Scientist: The target is a DUF4287 domain-containing protein: MKGLKRRENMTYKAYIDNIKAKTGKGPEYFQKLAKQKGLEKHAELLSWLKSDCGLGYGHANAIILYIKDPELARKKLAEDTKREKDRK

The starting nanobody, numbered sequentially along the chain, is: EVQLQASGGGLVQAGGSLRLSCAASGSTSSIGRMAWYRQSPGKERELVAKSAIMNNTYADSVKGRFTISNDAAKNTVDLQMNSLKPEDTAVYYCNAARIRKVLGGLGYDDVWGQGTQVTVSS

Backbone model:
Amino acid sequence: MKGLKRRENMTYKAYIDNIKAKTGKGPEYFQKLAKQKGLEKHAELLSWLKSDCGLGYGHANAIILYIKDPELARKKLAEDTKREKDRK
Amino acid sequence: EVQLQASGGGLVQAGGSLRLSCAASGSTSSIGRMAWYRQSPGKERELVAKSAIMNNTYADSVKGRFTISNDAAKNTVDLQMNSLKPEDTAVYYCNAARIRKVLGGLGYDDVWGQGTQVTVSS
Repeated sequence: MKGLKRRENMTYKAYIDNIKAKTGKGPEYFQKLAKQKGLEKHAELLSWLKSDCGLGYGHANAIILYIKDPELARKKLAEDTKREKDRK
Repeated sequence: EVQLQASGGGLVQAGGSLRLSCAASGSTSSIGRMAWYRQSPGKERELVAKSAIMNNTYADSVKGRFTISNDAAKNTVDLQMNSLKPEDTAVYYCNAARIRKVLGGLGYDDVWGQGTQVTVSS
């Protein structure tokens, strides 16, 4: 097994960007689809995102944050974006 | 109460192509992931391809030749089969995992379409 790669250094934006890069879909797509399927509880969302959508735990939790607390998710995205720009 | 309608099978010469299509109808909001399986005489039914939004899965014997594509919002799944070989001859089955809410998450029930015969001649 490879070492501890996934537990290090991924920001919230990095998870969302990785999902977009691999699927072409932003977190709003998953939010709409979850509503369409009537999935609301954390355990339901986690099961669905891992099993049907093919996401790992970190990616799934990033999407769940957007679904359950979109204001906090947007704030984290904005903060991460600013840090990336400030590093130029 | 979910029905799967599959189409596209037939007879084709080796090296040829076929496209299988499957659509779910009925209570489609309960449909999770969709897949294609196949079964040759005397063998167990085997997974050919499984659709997922982030990562599709393929049997080793078809990787690079078959492509699964899906529209999860419309609950449809297609299988493009290229460079067909006689060993691909089988009955192909569309499958959907029907979502059932359970304590602690989701359970799934298999829903199967009727098989469609694919025959690849030498």

Colleague: All structures and binding changes here come from computational predictions, not measurements.

Scientist: What does Ala52Gly+Tyr108Leu do? In CDR2, Ala52 grazes target residues Asp52 to Gly54; in CDR3, Tyr108 rests against target Ser51 and Asp52, hydrogen-bonding to the latter.

Colleague: It is predicted to be deleterious, with no reliable binding pose. Leucine lacks tyrosine's hydroxyl and glycine loosens the backbone; either could matter.

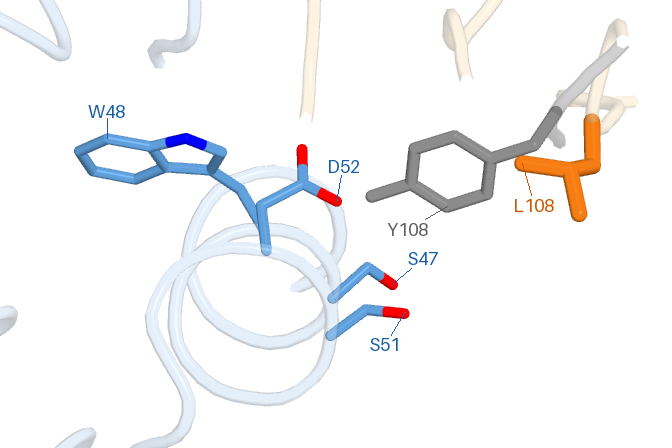
Tyr108Leu beside target Ser51 and Asp52, with the old side chain gray, the new one orange and target residues blue. Throughout, dashed lines are the polar contacts of just the one model drawn; the text counts only contacts that most of the models share.

Scientist: And Thr28Ile+Gly32Pro+Lys101Arg? In CDR1, Thr28 has no steady contact and Gly32 brushes target Asp52. CDR3's Lys101 salt-bridges to target Glu44 and hydrogen-bonds to the target's Gly38 backbone.

Colleague: This mutant underperforms in silico, and its placement is uncertain. Arginine keeps the charge, so the old contacts offer no clear explanation.

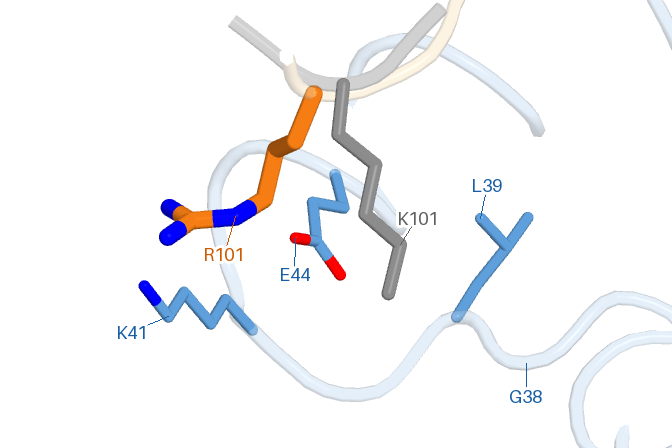
Lys101Arg near target Gly38 and Glu44.

Scientist: What about Ile31Lys+Ser51Arg+Gly105Leu? Ile31's backbone hydrogen-bonds to target Lys37, Ser51 skims target Asp52, and Gly105 lightly meets target Ala43, Glu44 and Ser47.

Colleague: The set is predicted to be deleterious and yields no dependable pose. Large side chains replacing serine and glycine may crowd the interface.

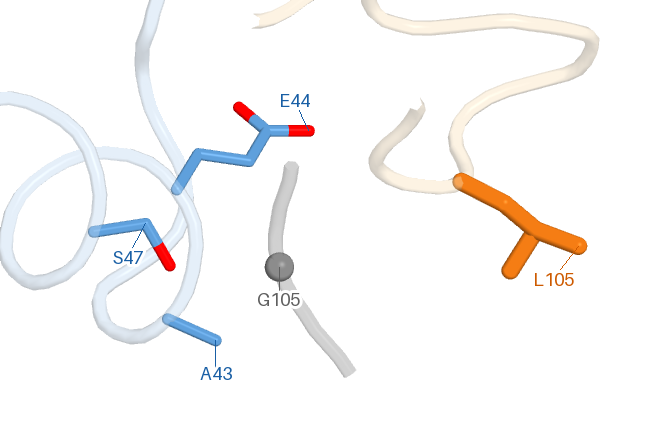
Gly105Leu beside target Ala43, Glu44 and Ser47.

Scientist: Next is Ser29Asp+Ile99Val+Tyr108Ile. Ser29 grazes target Gln36 and Lys37, CDR3's Ile99 grazes target Lys37 and Asp52, and Tyr108 bonds to that aspartate.

Colleague: It underperforms in silico, without a clear docking position. Losing the tyrosine's hydrogen bond is again a possible cause, though not isolated.

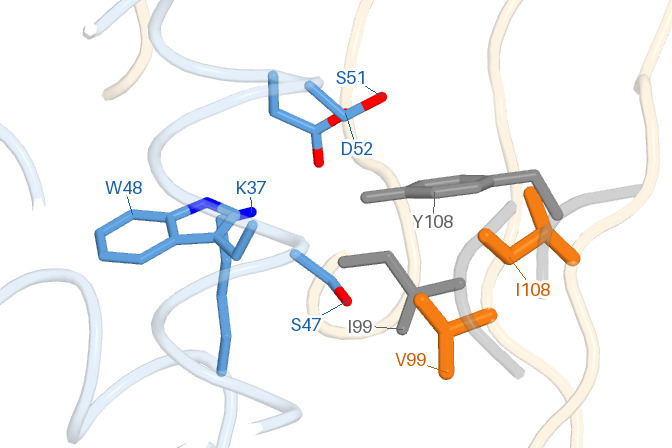
Tyr108Ile and Ile99Val near target Lys37, Trp48 and Asp52.

Scientist: How does Ser29Lys+Ser30Asn+Gly32Val fare, all in CDR1? Ser29 and Gly32 make only glancing contacts, and Ser30 makes no lasting one.

Colleague: These replacements are predicted to be deleterious together, leaving the pose unresolved. Lysine near target Lys37 might be repelled, or valine might distort the loop.

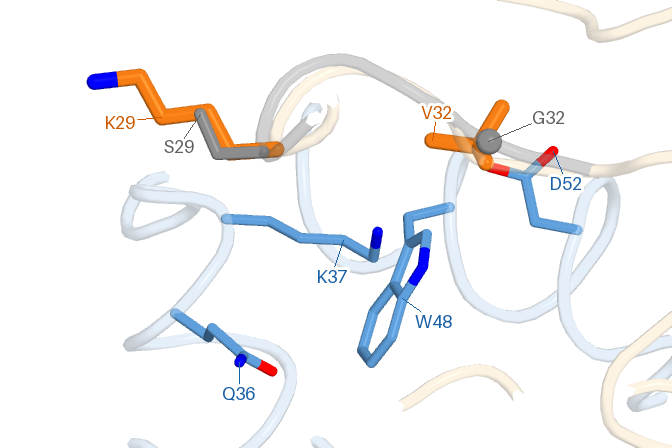
Gly32Val and Ser29Lys near target Gln36, Lys37 and Asp52.

Scientist: And Ser29Leu+Gly105Tyr+Tyr108Leu? Ser29 and Gly105 only skim the target, while Tyr108 holds target Asp52.

Colleague: This one underperforms in silico, with no trustworthy pose, so the start remains the best design so far. Added bulk at 105 or the missing hydroxyl at 108 could be responsible.

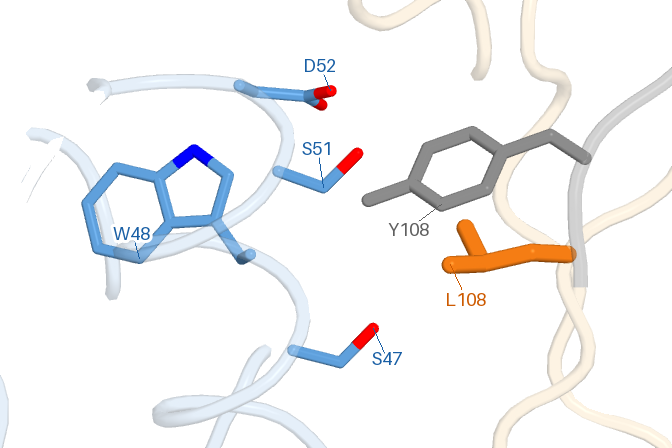
Tyr108Leu near target Trp48, Ser51 and Asp52.

Scientist: What of Gly32Pro+Ile99Leu+Lys101Arg? Gly32 and Ile99 sit at the edge of contact with target Asp52, and Lys101 engages target Gly38 and Glu44.

Colleague: It strongly outperforms in silico and becomes the best design so far. Leu99 nestles against target Leu39 and Trp48, Arg101 keeps the salt bridge and backbone bond, and Pro32 has no steady contact. Binder Lys50 gains a hydrogen bond to the target's Ser51 backbone, and binder Asn55 gains bonds to target Lys22 and Gly54. Meanwhile Ile31 loses its bond, and binder Leu106 leaves target Ser47 and Trp48.

Leucine's branching may suit that hydrophobic patch better than isoleucine's. The other two replacements also appeared alongside Thr28Ile, which points toward Leu99 without isolating it.

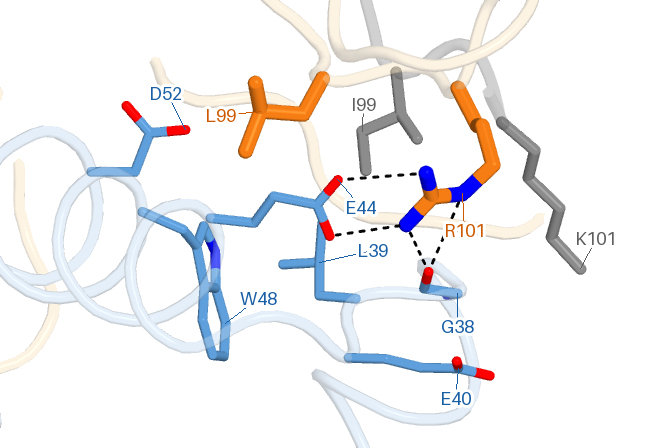
Lys101Arg and Ile99Leu beside target Gly38, Leu39, Glu44 and Trp48.

Scientist: With those three carried forward, what does Ile53Val+Tyr108Phe do? CDR2's Ile53 lies against target Thr23, Tyr29 and Cys53, and Tyr108 still bonds to target Asp52.

Colleague: It is predicted to be strongly deleterious, and no reliable pose emerges. Valine may underfill its site, and phenylalanine keeps the ring but cannot donate the hydrogen bond.

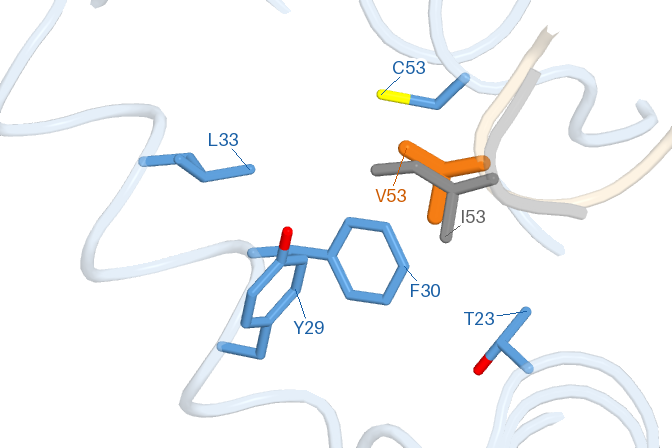
Ile53Val near target Thr23, Tyr29 and Cys53.

Scientist: And Ser51Thr+Arg101His? Ser51 brushes target Asp52, while Arg101 links to target Gly38 and Glu44.

Colleague: The pair underperforms badly in silico, with no settled placement. Histidine is shorter and mostly neutral, so it probably cannot sustain the salt bridge.

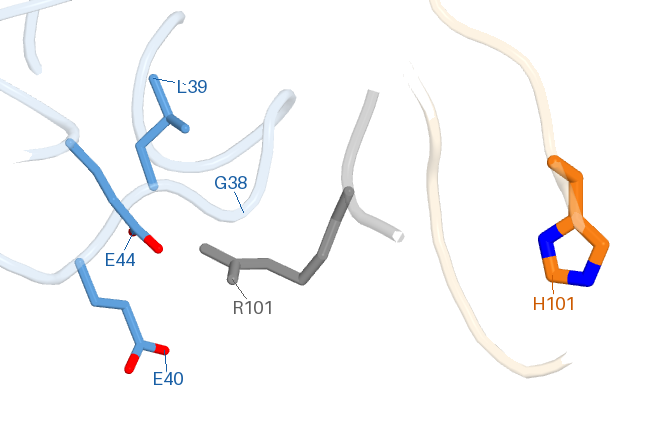
Arg101His near target Gly38 and Glu44.

Scientist: Consider Ile53Leu+Leu99Phe+Leu106Ile. Ile53 meets target Thr23, Tyr29 and Cys53; Leu99, target Leu39 and Trp48; and Leu106, target Leu39 and Glu44.

Colleague: The combination is predicted to be highly deleterious, and the pose becomes uncertain. All three remain hydrophobic, suggesting that shape matters at one or more of these sites.

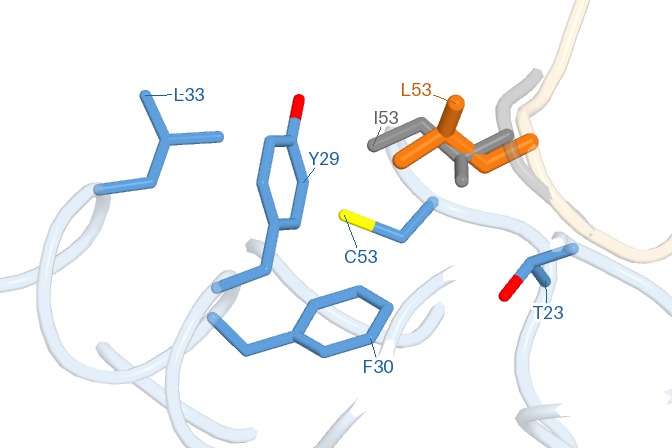
Ile53Leu beside target Thr23, Tyr29 and Phe30.

Scientist: What about Met54Lys+Leu106Gly? CDR2's Met54 contacts target Ile19, Lys22, Thr23, Leu55 and His59, and pairs backbones with target Cys53. Leu106 covers target Leu39 and Glu44.

Colleague: In silico it underperforms by a wide margin, giving no credible pose. Lysine would bring positive charge into a partly hydrophobic site beside target Lys22, while glycine removes a contacting side chain.

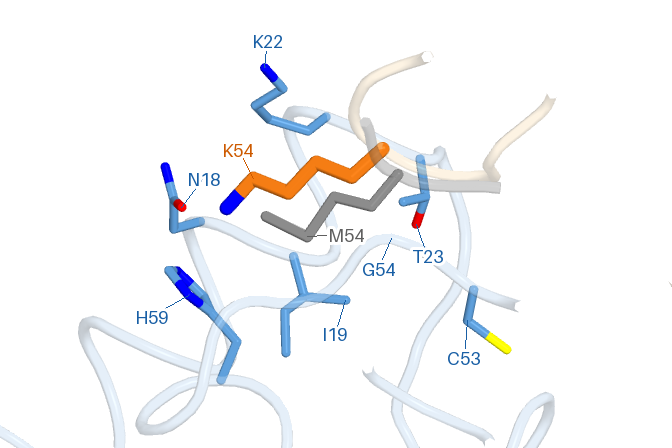
Met54Lys among target Ile19, Lys22, Thr23 and His59.

Scientist: And Lys50Tyr+Arg101Leu? Lys50 and Arg101 hydrogen-bond to the target backbone at Ser51 and Gly38 respectively, and Arg101 also pairs with target Glu44.

Colleague: This is predicted to be severely deleterious, with the docking unresolved. Both positive charges disappear, and leucine can make neither of arginine's polar links, which may explain it.

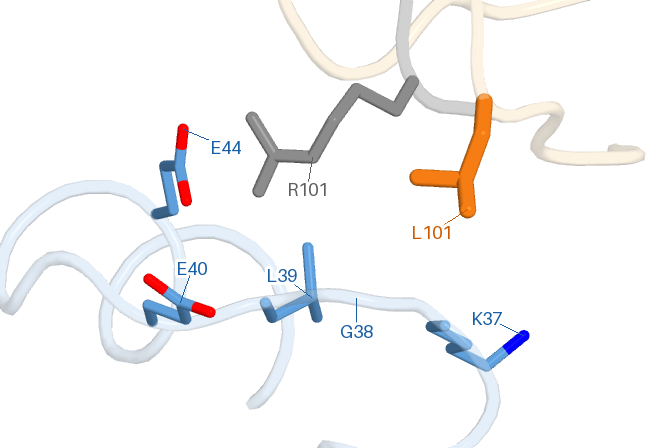
Arg101Leu beside target Gly38 and Glu44.

Scientist: How about Ala52Gly+Asn55Asp? Ala52 now rests on target Cys53, and Asn55 hydrogen-bonds to target Lys22 and the Gly54 backbone.

Colleague: It greatly underperforms in silico and has no dependable pose. Aspartate might suit the lysine, but it cannot donate a side-chain hydrogen bond to a backbone carbonyl. Glycine also gives up alanine's methyl contact.

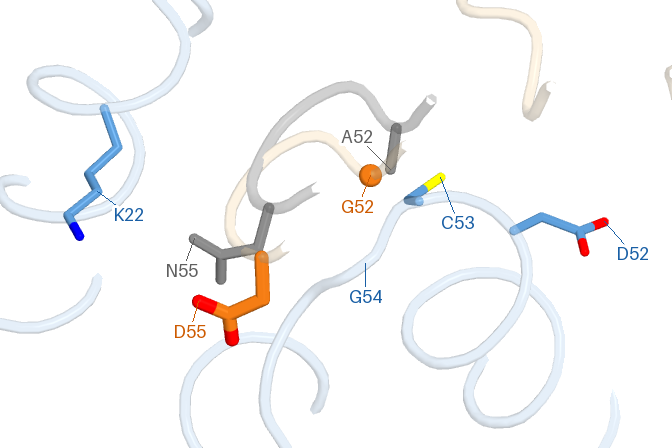
Asn55Asp and Ala52Gly near target Lys22, Cys53 and Gly54.

Scientist: Then Ala52Asn+Met54Trp+Arg101Tyr? Ala52 touches target Cys53, Met54 sits between target Ile19 and Leu55, and Arg101 binds target Glu44.

Colleague: A strongly deleterious effect is predicted, with no convincing placement. The larger CDR2 side chains may not fit, and tyrosine cannot form the salt bridge.

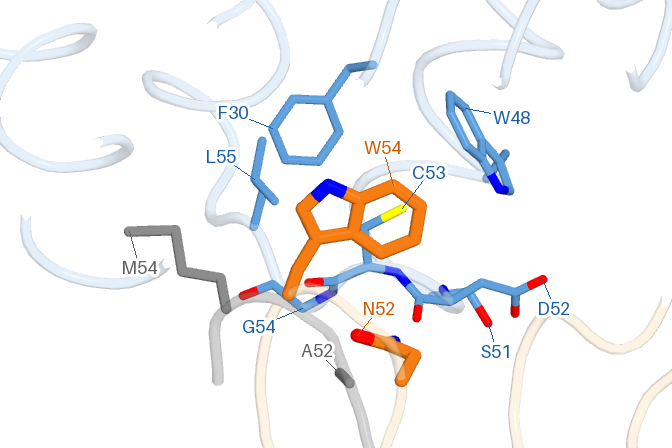
Met54Trp and Ala52Asn near target Phe30, Cys53 and Leu55.

Scientist: What does Met54Trp+Asn55Thr+Leu99Tyr give? Met54 and Asn55 flank target Lys22, and Leu99 leans on target Leu39 and Trp48.

Colleague: This mutant underperforms sharply in silico, its pose undetermined. Rigid rings could overfill sites suited to methionine and leucine, and threonine may not reach asparagine's partners.

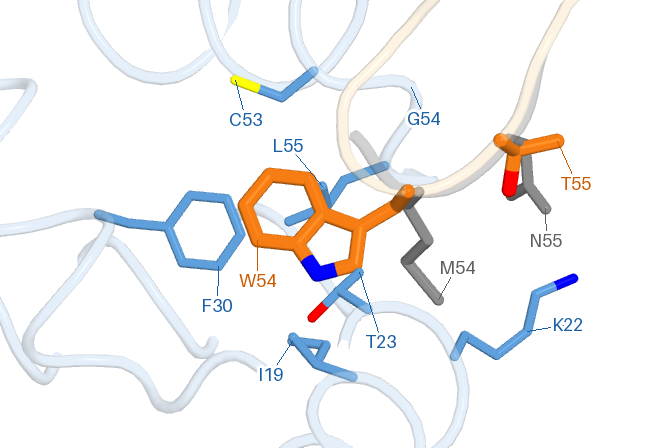
Met54Trp and Asn55Thr near target Ile19, Lys22 and Gly54.

Scientist: And Leu103Ala+Asp110Asn? Both lie in CDR3, and neither touches the target consistently.

Colleague: The pair is predicted to be strongly beneficial and becomes the best design so far. Neither new residue makes steady contact, so the contacts don't explain the gain. Trimming a hydrophobic side chain or removing a negative charge might favor the loop's bound shape, but that is speculation.

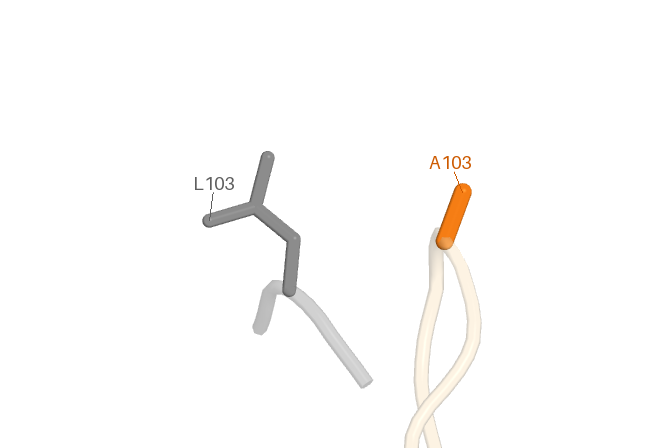
Leu103Ala, with no target residue close enough to be drawn.

Scientist: Keeping those, what about Ile53Met+Asn55Gly? Ile53 now contacts target Thr23, Lys25, Tyr29, Phe30 and Cys53, while Asn55 bonds to target Lys22 and Gly54.

Colleague: It underperforms markedly in silico, without a reliable pose. Flexible methionine may fit less snugly than branched isoleucine, and glycine forfeits the side-chain hydrogen bonds.

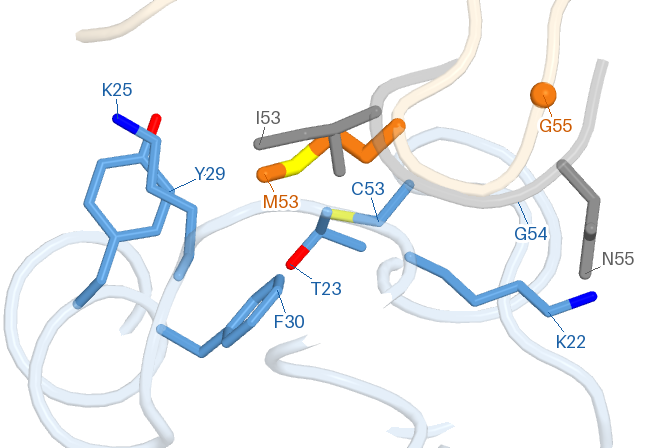
Ile53Met and Asn55Gly near target Lys22, Tyr29, Phe30 and Gly54.

Scientist: Which design comes out best overall?

Colleague: The one carrying Gly32Pro+Ile99Leu+Lys101Arg+Leu103Ala+Asp110Asn, which far outperforms the start in silico and has a confidently predicted interface: EVQLQASGGGLVQAGGSLRLSCAASGSTSSIPRMAWYRQSPGKERELVAKSAIMNNTYADSVKGRFTISNDAAKNTVDLQMNSLKPEDTAVYYCNAARLRRVAGGLGYDNVWGQGTQVTVSS

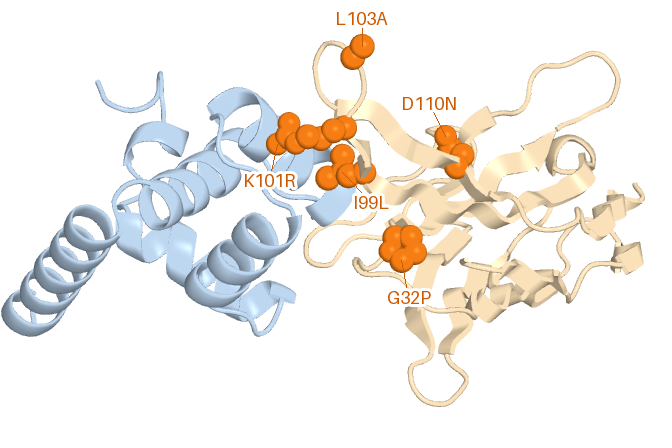
The final complex, with the target pale blue, the binder pale orange and side chains that differ from the start as orange spheres.

Scientist: So what does this target want from a binder?

Colleague: The predictions favor hydrophobic side chains of matching shape, bordered by polar links. In CDR2, that means small Ala52 against target Cys53, branched Ile53 against target Thr23, Tyr29 and Phe30, and flexible Met54 by target Ile19 and Leu55. Binder Asn55 supplies an amide for target Lys22 and Gly54, and binder Lys50 reaches the target's Ser51 backbone.

In CDR3, they favor leucines at 99 and 106 around target Leu39, with Leu99 also meeting target Trp48. They also favor a long, positive side chain at 101 for target Glu44, and Tyr108's hydroxyl for target Asp52, which CDR1's Arg33 also contacts. Away from the interface, Ala103 and Asn110 are favored together.

They argue against aromatic rings at binder positions 54 and 99, reshaping Ile53, added bulk at 105, and losing the charge at 101 or the polar groups at 55 and 108. Every mutant combines replacements, so each single-position preference remains an inference.